Biochemist: The target is a VRR-NUC domain-containing protein, possibly just one domain of it, and the binder is a nanobody.

Target: MTYAKRVDLNHQEVVKTLRLLGASVFDASRMGLGFPDLVVGYKQKTVLVEIKSSEQKKFTQAQLKFMENWNGSTVIRINDVEGAIRLIKVLDM

Starting nanobody: DVQLVESGGGLVQPGGSLRLSCAASESTLSLYDMAWYRQGPGEQRELVAVIWTSGKTNYADSVKGRFTISRDNAKNMVYLLMSNLRPEDTAVYYCNRLTSGPWGQGTQVTVSS

In silico complex, binder last:
Amino acid sequence: MTYAKRVDLNHQEVVKTLRLLGASVFDASRMGLGFPDLVVGYKQKTVLVEIKSSEQKKFTQAQLKFMENWNGSTVIRINDVEGAIRLIKVLDM
Amino acid sequence: DVQLVESGGGLVQPGGSLRLSCAASESTLSLYDMAWYRQGPGEQRELVAVIWTSGKTNYADSVKGRFTISRDNAKNMVYLLMSNLRPEDTAVYYCNRLTSGPWGQGTQVTVSS
């Protein structure tokens, strides 16, 4: 299994987990310009989510610039399925 | 690697107060939503408080009105001020990035008379 396929599978598993837990997920990963990977809706809340394949991966300069200029909901970092579960728990607070 | 180091725990009587601290060694905390979790004996970690990058905060119902989460981005620090402590607040307290990152060793809080 190549690195690119493993990253694609992680992305897919994160999206699948969020949906199984009751979230609406719009995959925006092809938008470019530093826009986050996902728009996630849950219990009348909307958040932007960036999927990073590991804890060590940094935001790109485009992503940092997007976040600097963004006055909406925060951009939430998720690495994996466990992070997706934690996000739903946060949104349930 | 990002390292988060919790401190400030200890033994305190019911009704007492403690301030927990969380220091990041290599990251800019201003980029991350941060949280405090706690884990009592034989229990799963539970979310206690959240501070968003916007500065907005959220709390578990069990601690609302008694705990205050805050951050100092210039010092790369997150805090949890705990007031009116109860025996059921006894736990190991962990700070973490809200939805990612490895767990540190935590800091023990023990509330007993």

What is the site like?

Structural biologist: It spans helices, strands and loops, with hydrophobic Ile76, Leu87, Val90 and Met93 alongside charged Glu55, Arg77 and Arg86. Numbering is sequential along each chain, not by antibody convention. All structures and binding effects here are computed, and none has been tested experimentally.

Biochemist: The binder's Thr99, in CDR3, contacts target Ile76, Arg86 and Leu87 and hydrogen-bonds to the Arg77 backbone. Is T99D predicted to bind better?

Structural biologist: No, far worse, with no reliable docking. Burying a charge beside hydrophobic residues is probably costly.

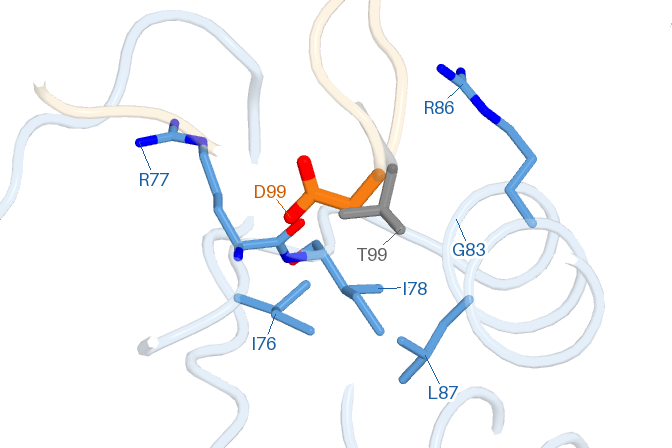
T99D overlaid on the earlier pose near Ile76, Arg86 and Leu87, with the old side chain gray, the new orange and target residues blue. Dashes in these pictures mark polar contacts in a single prediction; the text follows the consensus of the predictions, so the two can differ.

Biochemist: Ser100 in CDR3 only grazes target Glu55, Arg77, Asn79 and Arg86. Does S100L reduce binding?

Structural biologist: No, predicted binding increases, making this the working design. Leucine rests against target Arg77, Ile78 and Asn79, and its reach apparently outweighs losing binder Arg97's backbone hydrogen bond to Arg86.

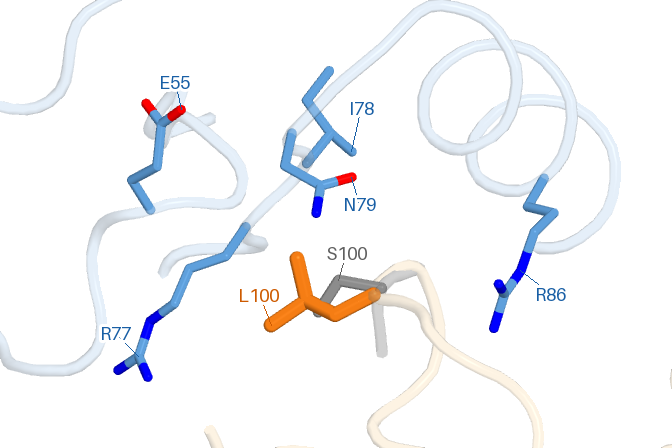
S100L beside target Arg77, Ile78 and Asn79.

Biochemist: Thr99 now lies against target Ile78, Arg86 and Leu87, still bonded to Arg77's backbone. Is T99D an upgrade in this background?

Structural biologist: No, it's a large predicted downgrade, again without a dependable pose. The neighboring leucine seems to make the charge no more welcome.

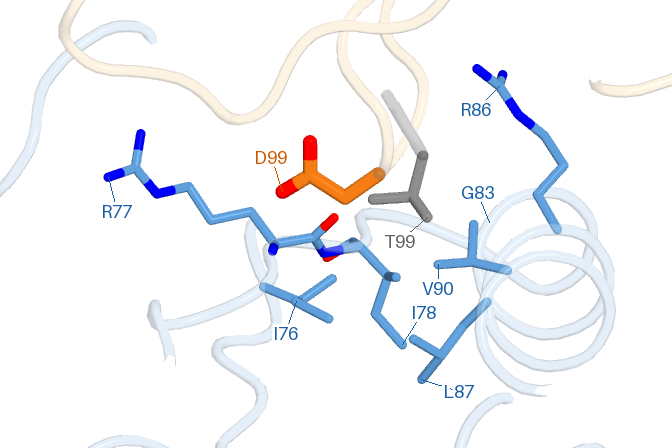
T99D overlaid on the earlier pose near target Ile78, Arg86 and Leu87.

Biochemist: Gly101 in CDR3 brushes target Asn79 and Arg86. Is G101I favorable or unfavorable?

Structural biologist: Strongly unfavorable in the prediction, which finds no convincing complex. The loop may need glycine's small size or backbone freedom.

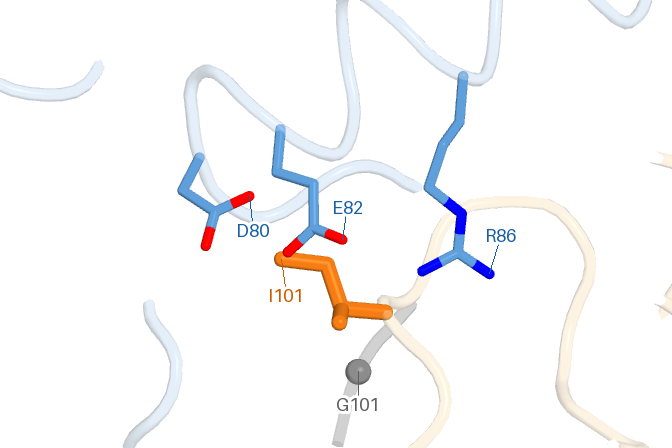
G101I overlaid on the earlier pose near target Asp80, Glu82 and Arg86.

Biochemist: Tyr32 in CDR1 lightly touches target Lys57 and Arg77. Is Y32W the better binder?

Structural biologist: No, it's predicted worse. Tryptophan leans on Arg77, but binder Trp103 loses a hydrogen bond to target Glu82. The larger ring may nudge the interface.

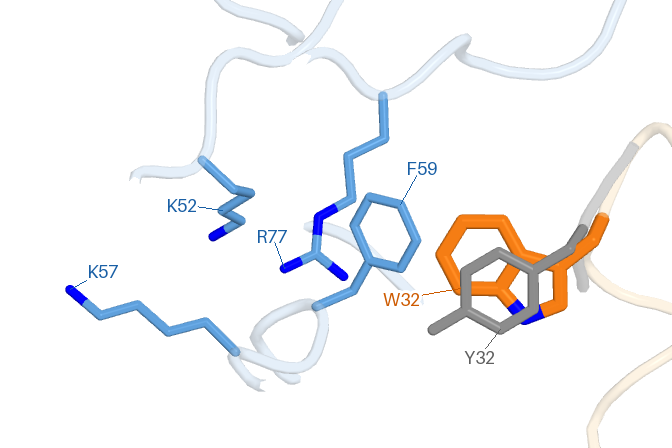
Y32W beside target Lys57, Phe59 and Arg77.

Biochemist: Leu100 sits against target Arg77, Ile78 and Asn79. Does L100P weaken binding?

Structural biologist: Yes, predicted binding falls sharply, and the placement becomes uncertain. Proline probably restricts the backbone while removing leucine's reach.

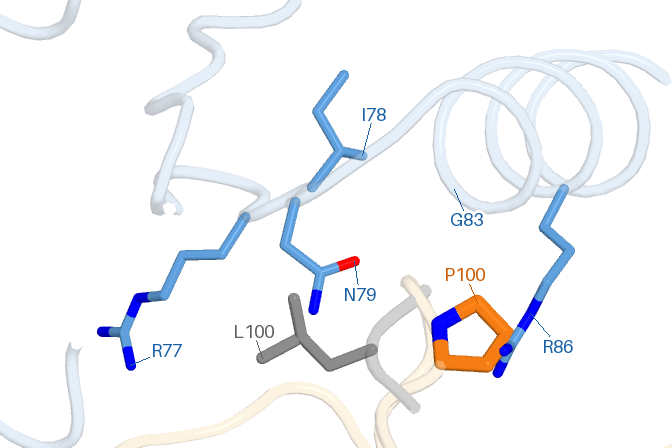
L100P overlaid on the earlier pose near target Arg77, Ile78 and Asn79.

Biochemist: Pro102 in CDR3 has no consistent contact with the target. Is P102Y an upgrade?

Structural biologist: Yes, a predicted upgrade, and it carries forward. Tyrosine only skims target Ser54, so the benefit may be indirect. Binder Val50 and Leu98 gain packing on target Val90 and Ile76 respectively, although binder Asn96 and Trp103 lose hydrogen bonds and Arg97 nears the like-charged target Arg77.

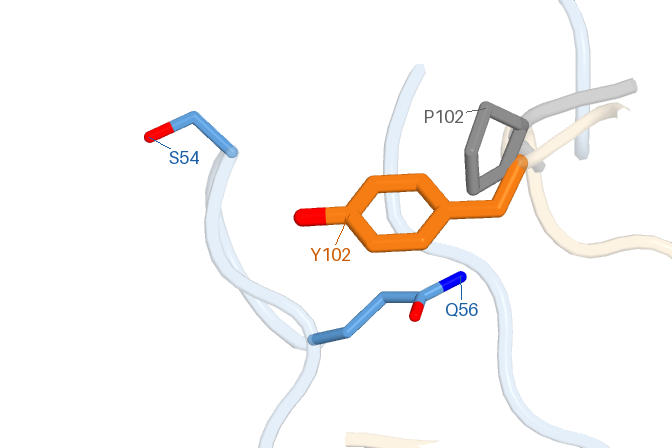
P102Y near target Ser54 and Gln56.

Biochemist: With Tyr102 just skimming target Ser54, how does Y102E affect binding?

Structural biologist: Very unfavorably, by the prediction. Glutamate finds no steady partner, the nanobody shifts, and its Tyr37, Leu47 and Val50 lose packing on the target helix. Repulsion from target Glu55 is possible, but the contacts don't establish it.

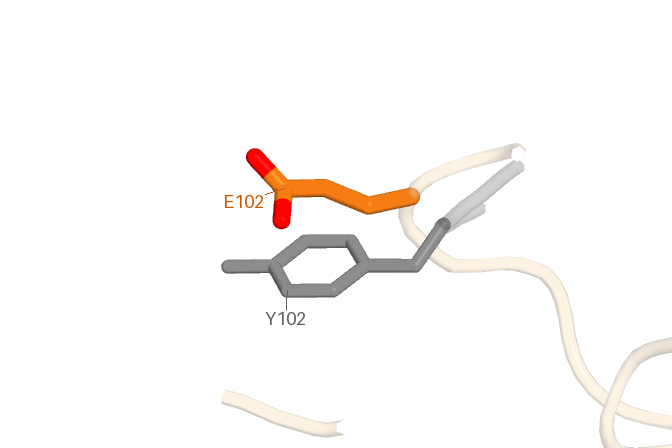
Y102E with the old binder overlaid on the new pose and no target residue close enough to draw.

Biochemist: Back to Leu100, against target Arg77, Ile78 and Asn79. Is L100E predicted to bind better?

Structural biologist: Yes, and it becomes the working design. Glutamate packs against target Glu55, Arg77 and Asn79, forms a salt bridge with Arg77 and hydrogen-bonds to Asn79, while its backbone bonds to Arg86. It likely keeps leucine's reach while adding complementary charge.

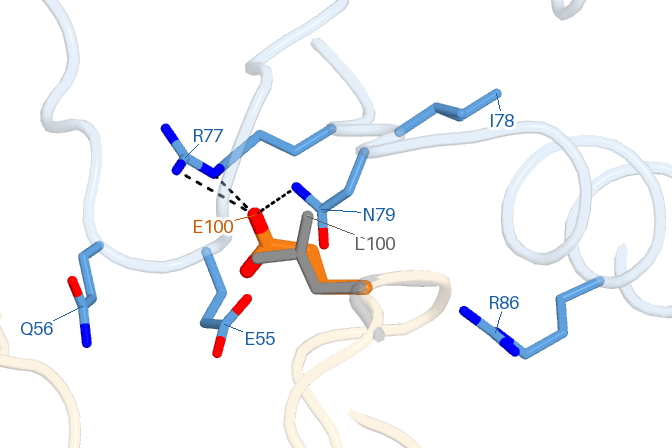
L100E among target Glu55, Arg77, Asn79 and Arg86.

Biochemist: Glu100 now holds that network around target Arg77. Does E100P reduce binding?

Structural biologist: Yes, drastically in the model, with no trustworthy pose. Proline cannot form the salt bridge, and as it also fares badly in place of leucine, backbone strain is plausible.

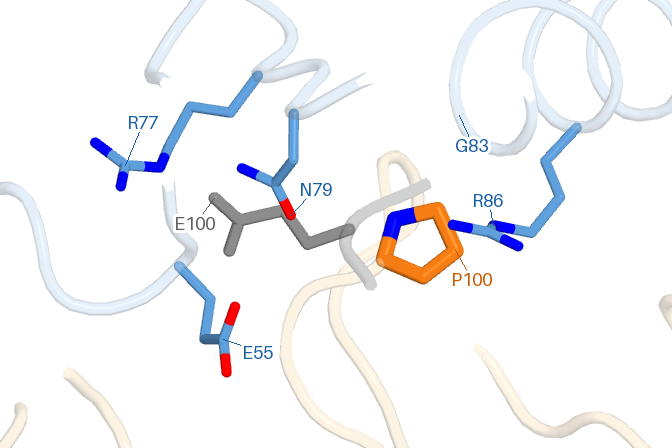
E100P overlaid on the earlier pose near target Arg77, Asn79 and Arg86.

Biochemist: Thr99 contacts target Arg86 and Leu87, with hydrogen bonds to Arg77 and Arg86. Is T99W an upgrade?

Structural biologist: No, a steep predicted downgrade that leaves the docking unresolved. The indole is probably too bulky for this niche.

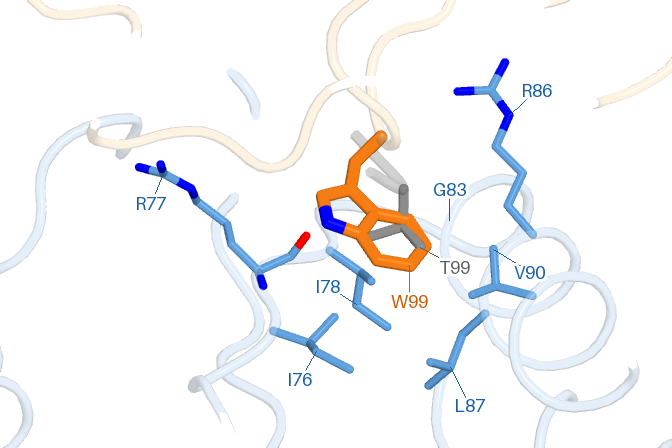
T99W among target Ile76, Arg86, Leu87 and Val90.

Biochemist: Glu100 pairs with target Arg77 and bonds to Asn79 and Arg86. Is the shorter E100D favorable or unfavorable?

Structural biologist: Neither; it looks neutral in the prediction, so glutamate stays. Aspartate keeps the salt bridge and the backbone bond to Arg86 but loses the packing and the Asn79 bond, suggesting that the charge pairing matters most.

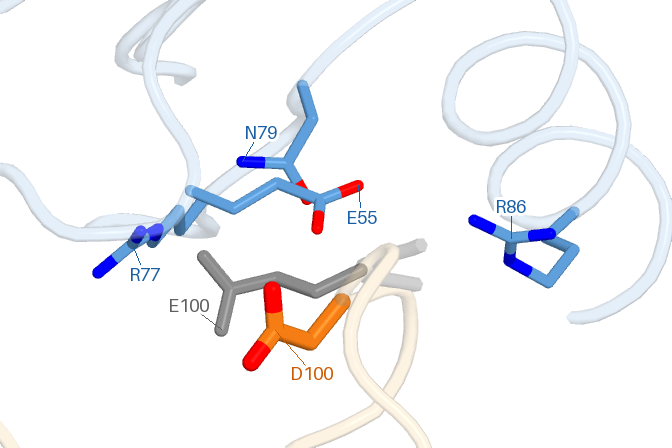
E100D beside target Arg77, Asn79 and Arg86.

Biochemist: Leu31 in CDR1 makes glancing contact with target Leu64 and Met67. Is L31I the better binder?

Structural biologist: No, it's predicted comparable and isn't kept. Isoleucine meets target Phe59 instead, apparently trading one hydrophobic contact for another.

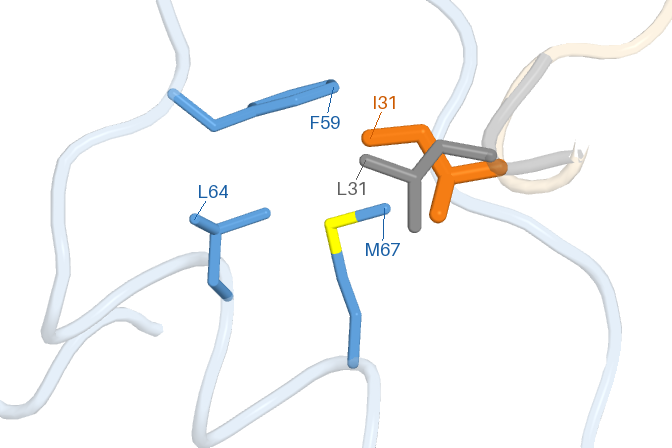
L31I near target Phe59, Leu64 and Met67.

Biochemist: Tyr59 in the binder's CDR2 hardly reaches target Met93. Does Y59D weaken binding?

Structural biologist: No, predicted binding holds, and the working design is unchanged. Aspartate grazes Met93 too, so this position probably contributes little.

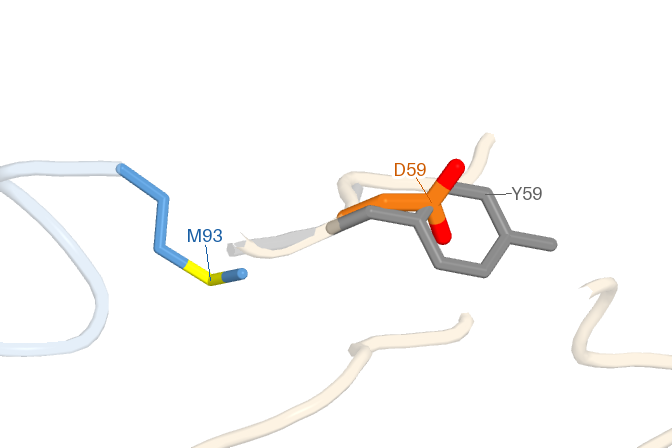
Y59D near target Met93.

Biochemist: Thr99 still sits against target Arg86 and Leu87, bonded to Arg77's backbone. Is T99K an upgrade?

Structural biologist: No, it's a major predicted downgrade with no credible pose. Considering aspartate and tryptophan as well, the site seems to need something compact and uncharged.

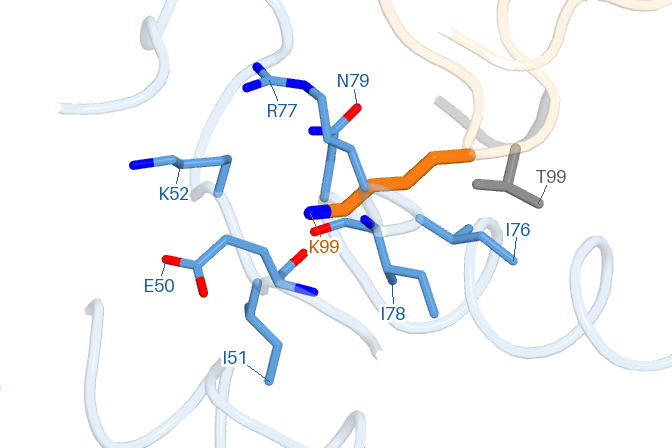
T99K overlaid on the earlier pose near target Ile76, Arg77 and Ile78.

Biochemist: Asp33 in CDR1 touches and hydrogen-bonds to target Thr74. Is D33E favorable or unfavorable?

Structural biologist: Predicted to be very unfavorable. Glutamate keeps both contacts, but binder Leu98 and Glu100 lose packing on target Ile76 and Arg77, and Gly101 loses a backbone bond to target Asn79. The extra methylene may push CDR3 out of position.

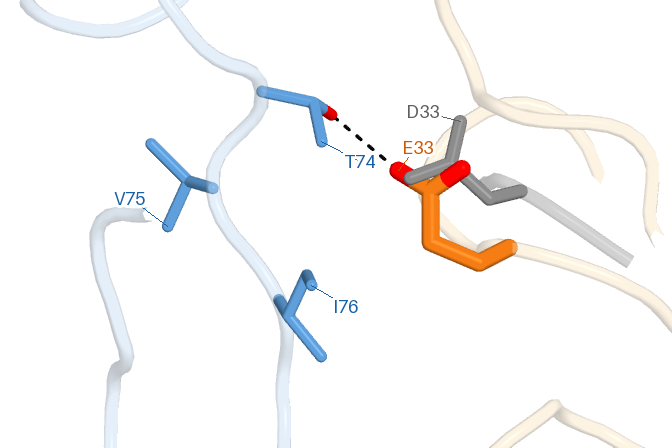
D33E beside target Thr74, Val75 and Ile76.

Biochemist: Leu98 in CDR3 nestles against target Ile76 and Val90. Does L98D make a better binder?

Structural biologist: No, it's predicted far worse, and no clear binding mode emerges. A carboxylate would shed water there without a compensating partner, which likely explains it.

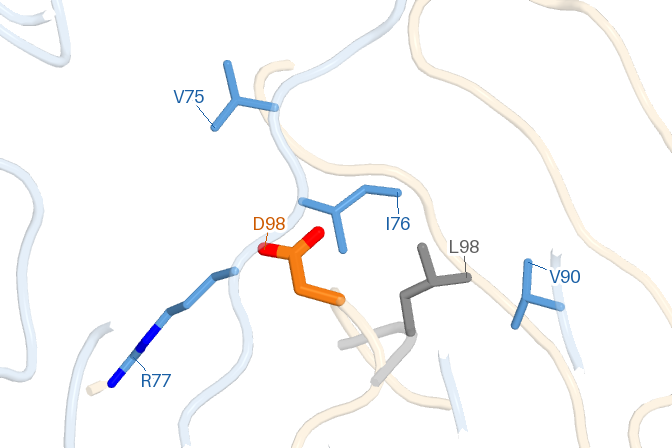
L98D overlaid on the earlier pose near target Ile76 and Val90.

Biochemist: Val50 in CDR2 rests on target Met93. Does V50I reduce binding?

Structural biologist: No, predicted binding increases, and the replacement is kept. Isoleucine reaches both Val90 and Met93, probably filling the hydrophobic patch better. Binder Leu31 also gains packing on target Leu64, while Thr53 loses contact with target Thr74.

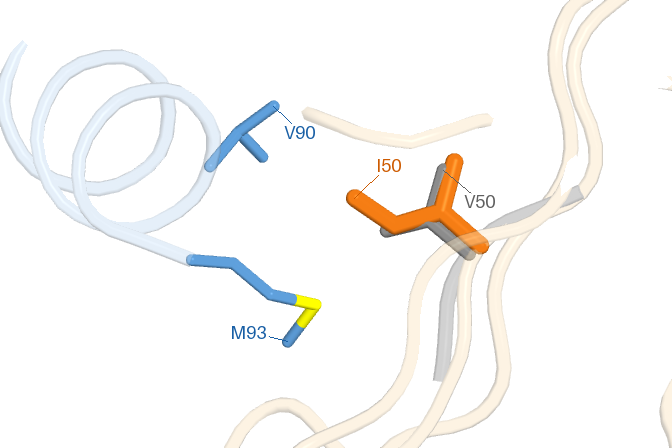
V50I against target Val90 and Met93.

Biochemist: Which candidate is best overall?

Structural biologist: The one carrying V50I+S100E+P102Y. It has a confidently modeled interface and is predicted to bind far better than the starting nanobody.

Final sequence: DVQLVESGGGLVQPGGSLRLSCAASESTLSLYDMAWYRQGPGEQRELVAIIWTSGKTNYADSVKGRFTISRDNAKNMVYLLMSNLRPEDTAVYYCNRLTEGYWGQGTQVTVSS

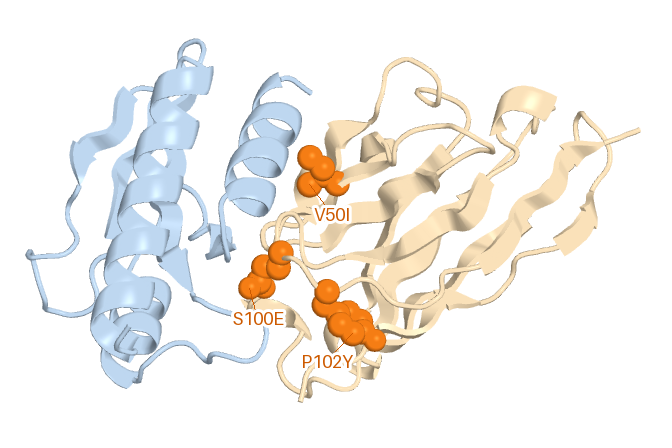
The final complex, with the target pale blue, the binder pale orange and side chains that differ from the start as orange spheres.

Biochemist: So what does this target want from a binder?

Structural biologist: The predictions favor hydrophobic cover over target Ile76, Val90 and Met93, supplied by binder Leu47, Ile50, Trp52 and Leu98. CDR3 carries much of the interface: compact, uncharged Thr99 bonds to the target backbone, an acid at 100 pairs with target Arg77, and glycine suits 101. Tyrosine is preferred at 102, perhaps indirectly, and the short Asp33 suits target Thr74. Binder positions 31 and 59 tolerate the replacements tried.

The predictions argue against acid at binder positions 98 and 102, charge or bulk at 99, proline at 100, isoleucine at 101, and the larger side chains tried at 32 and 33. Placement of charge appears decisive, since an acid that is welcome at 100 is strongly disfavored next door at 99.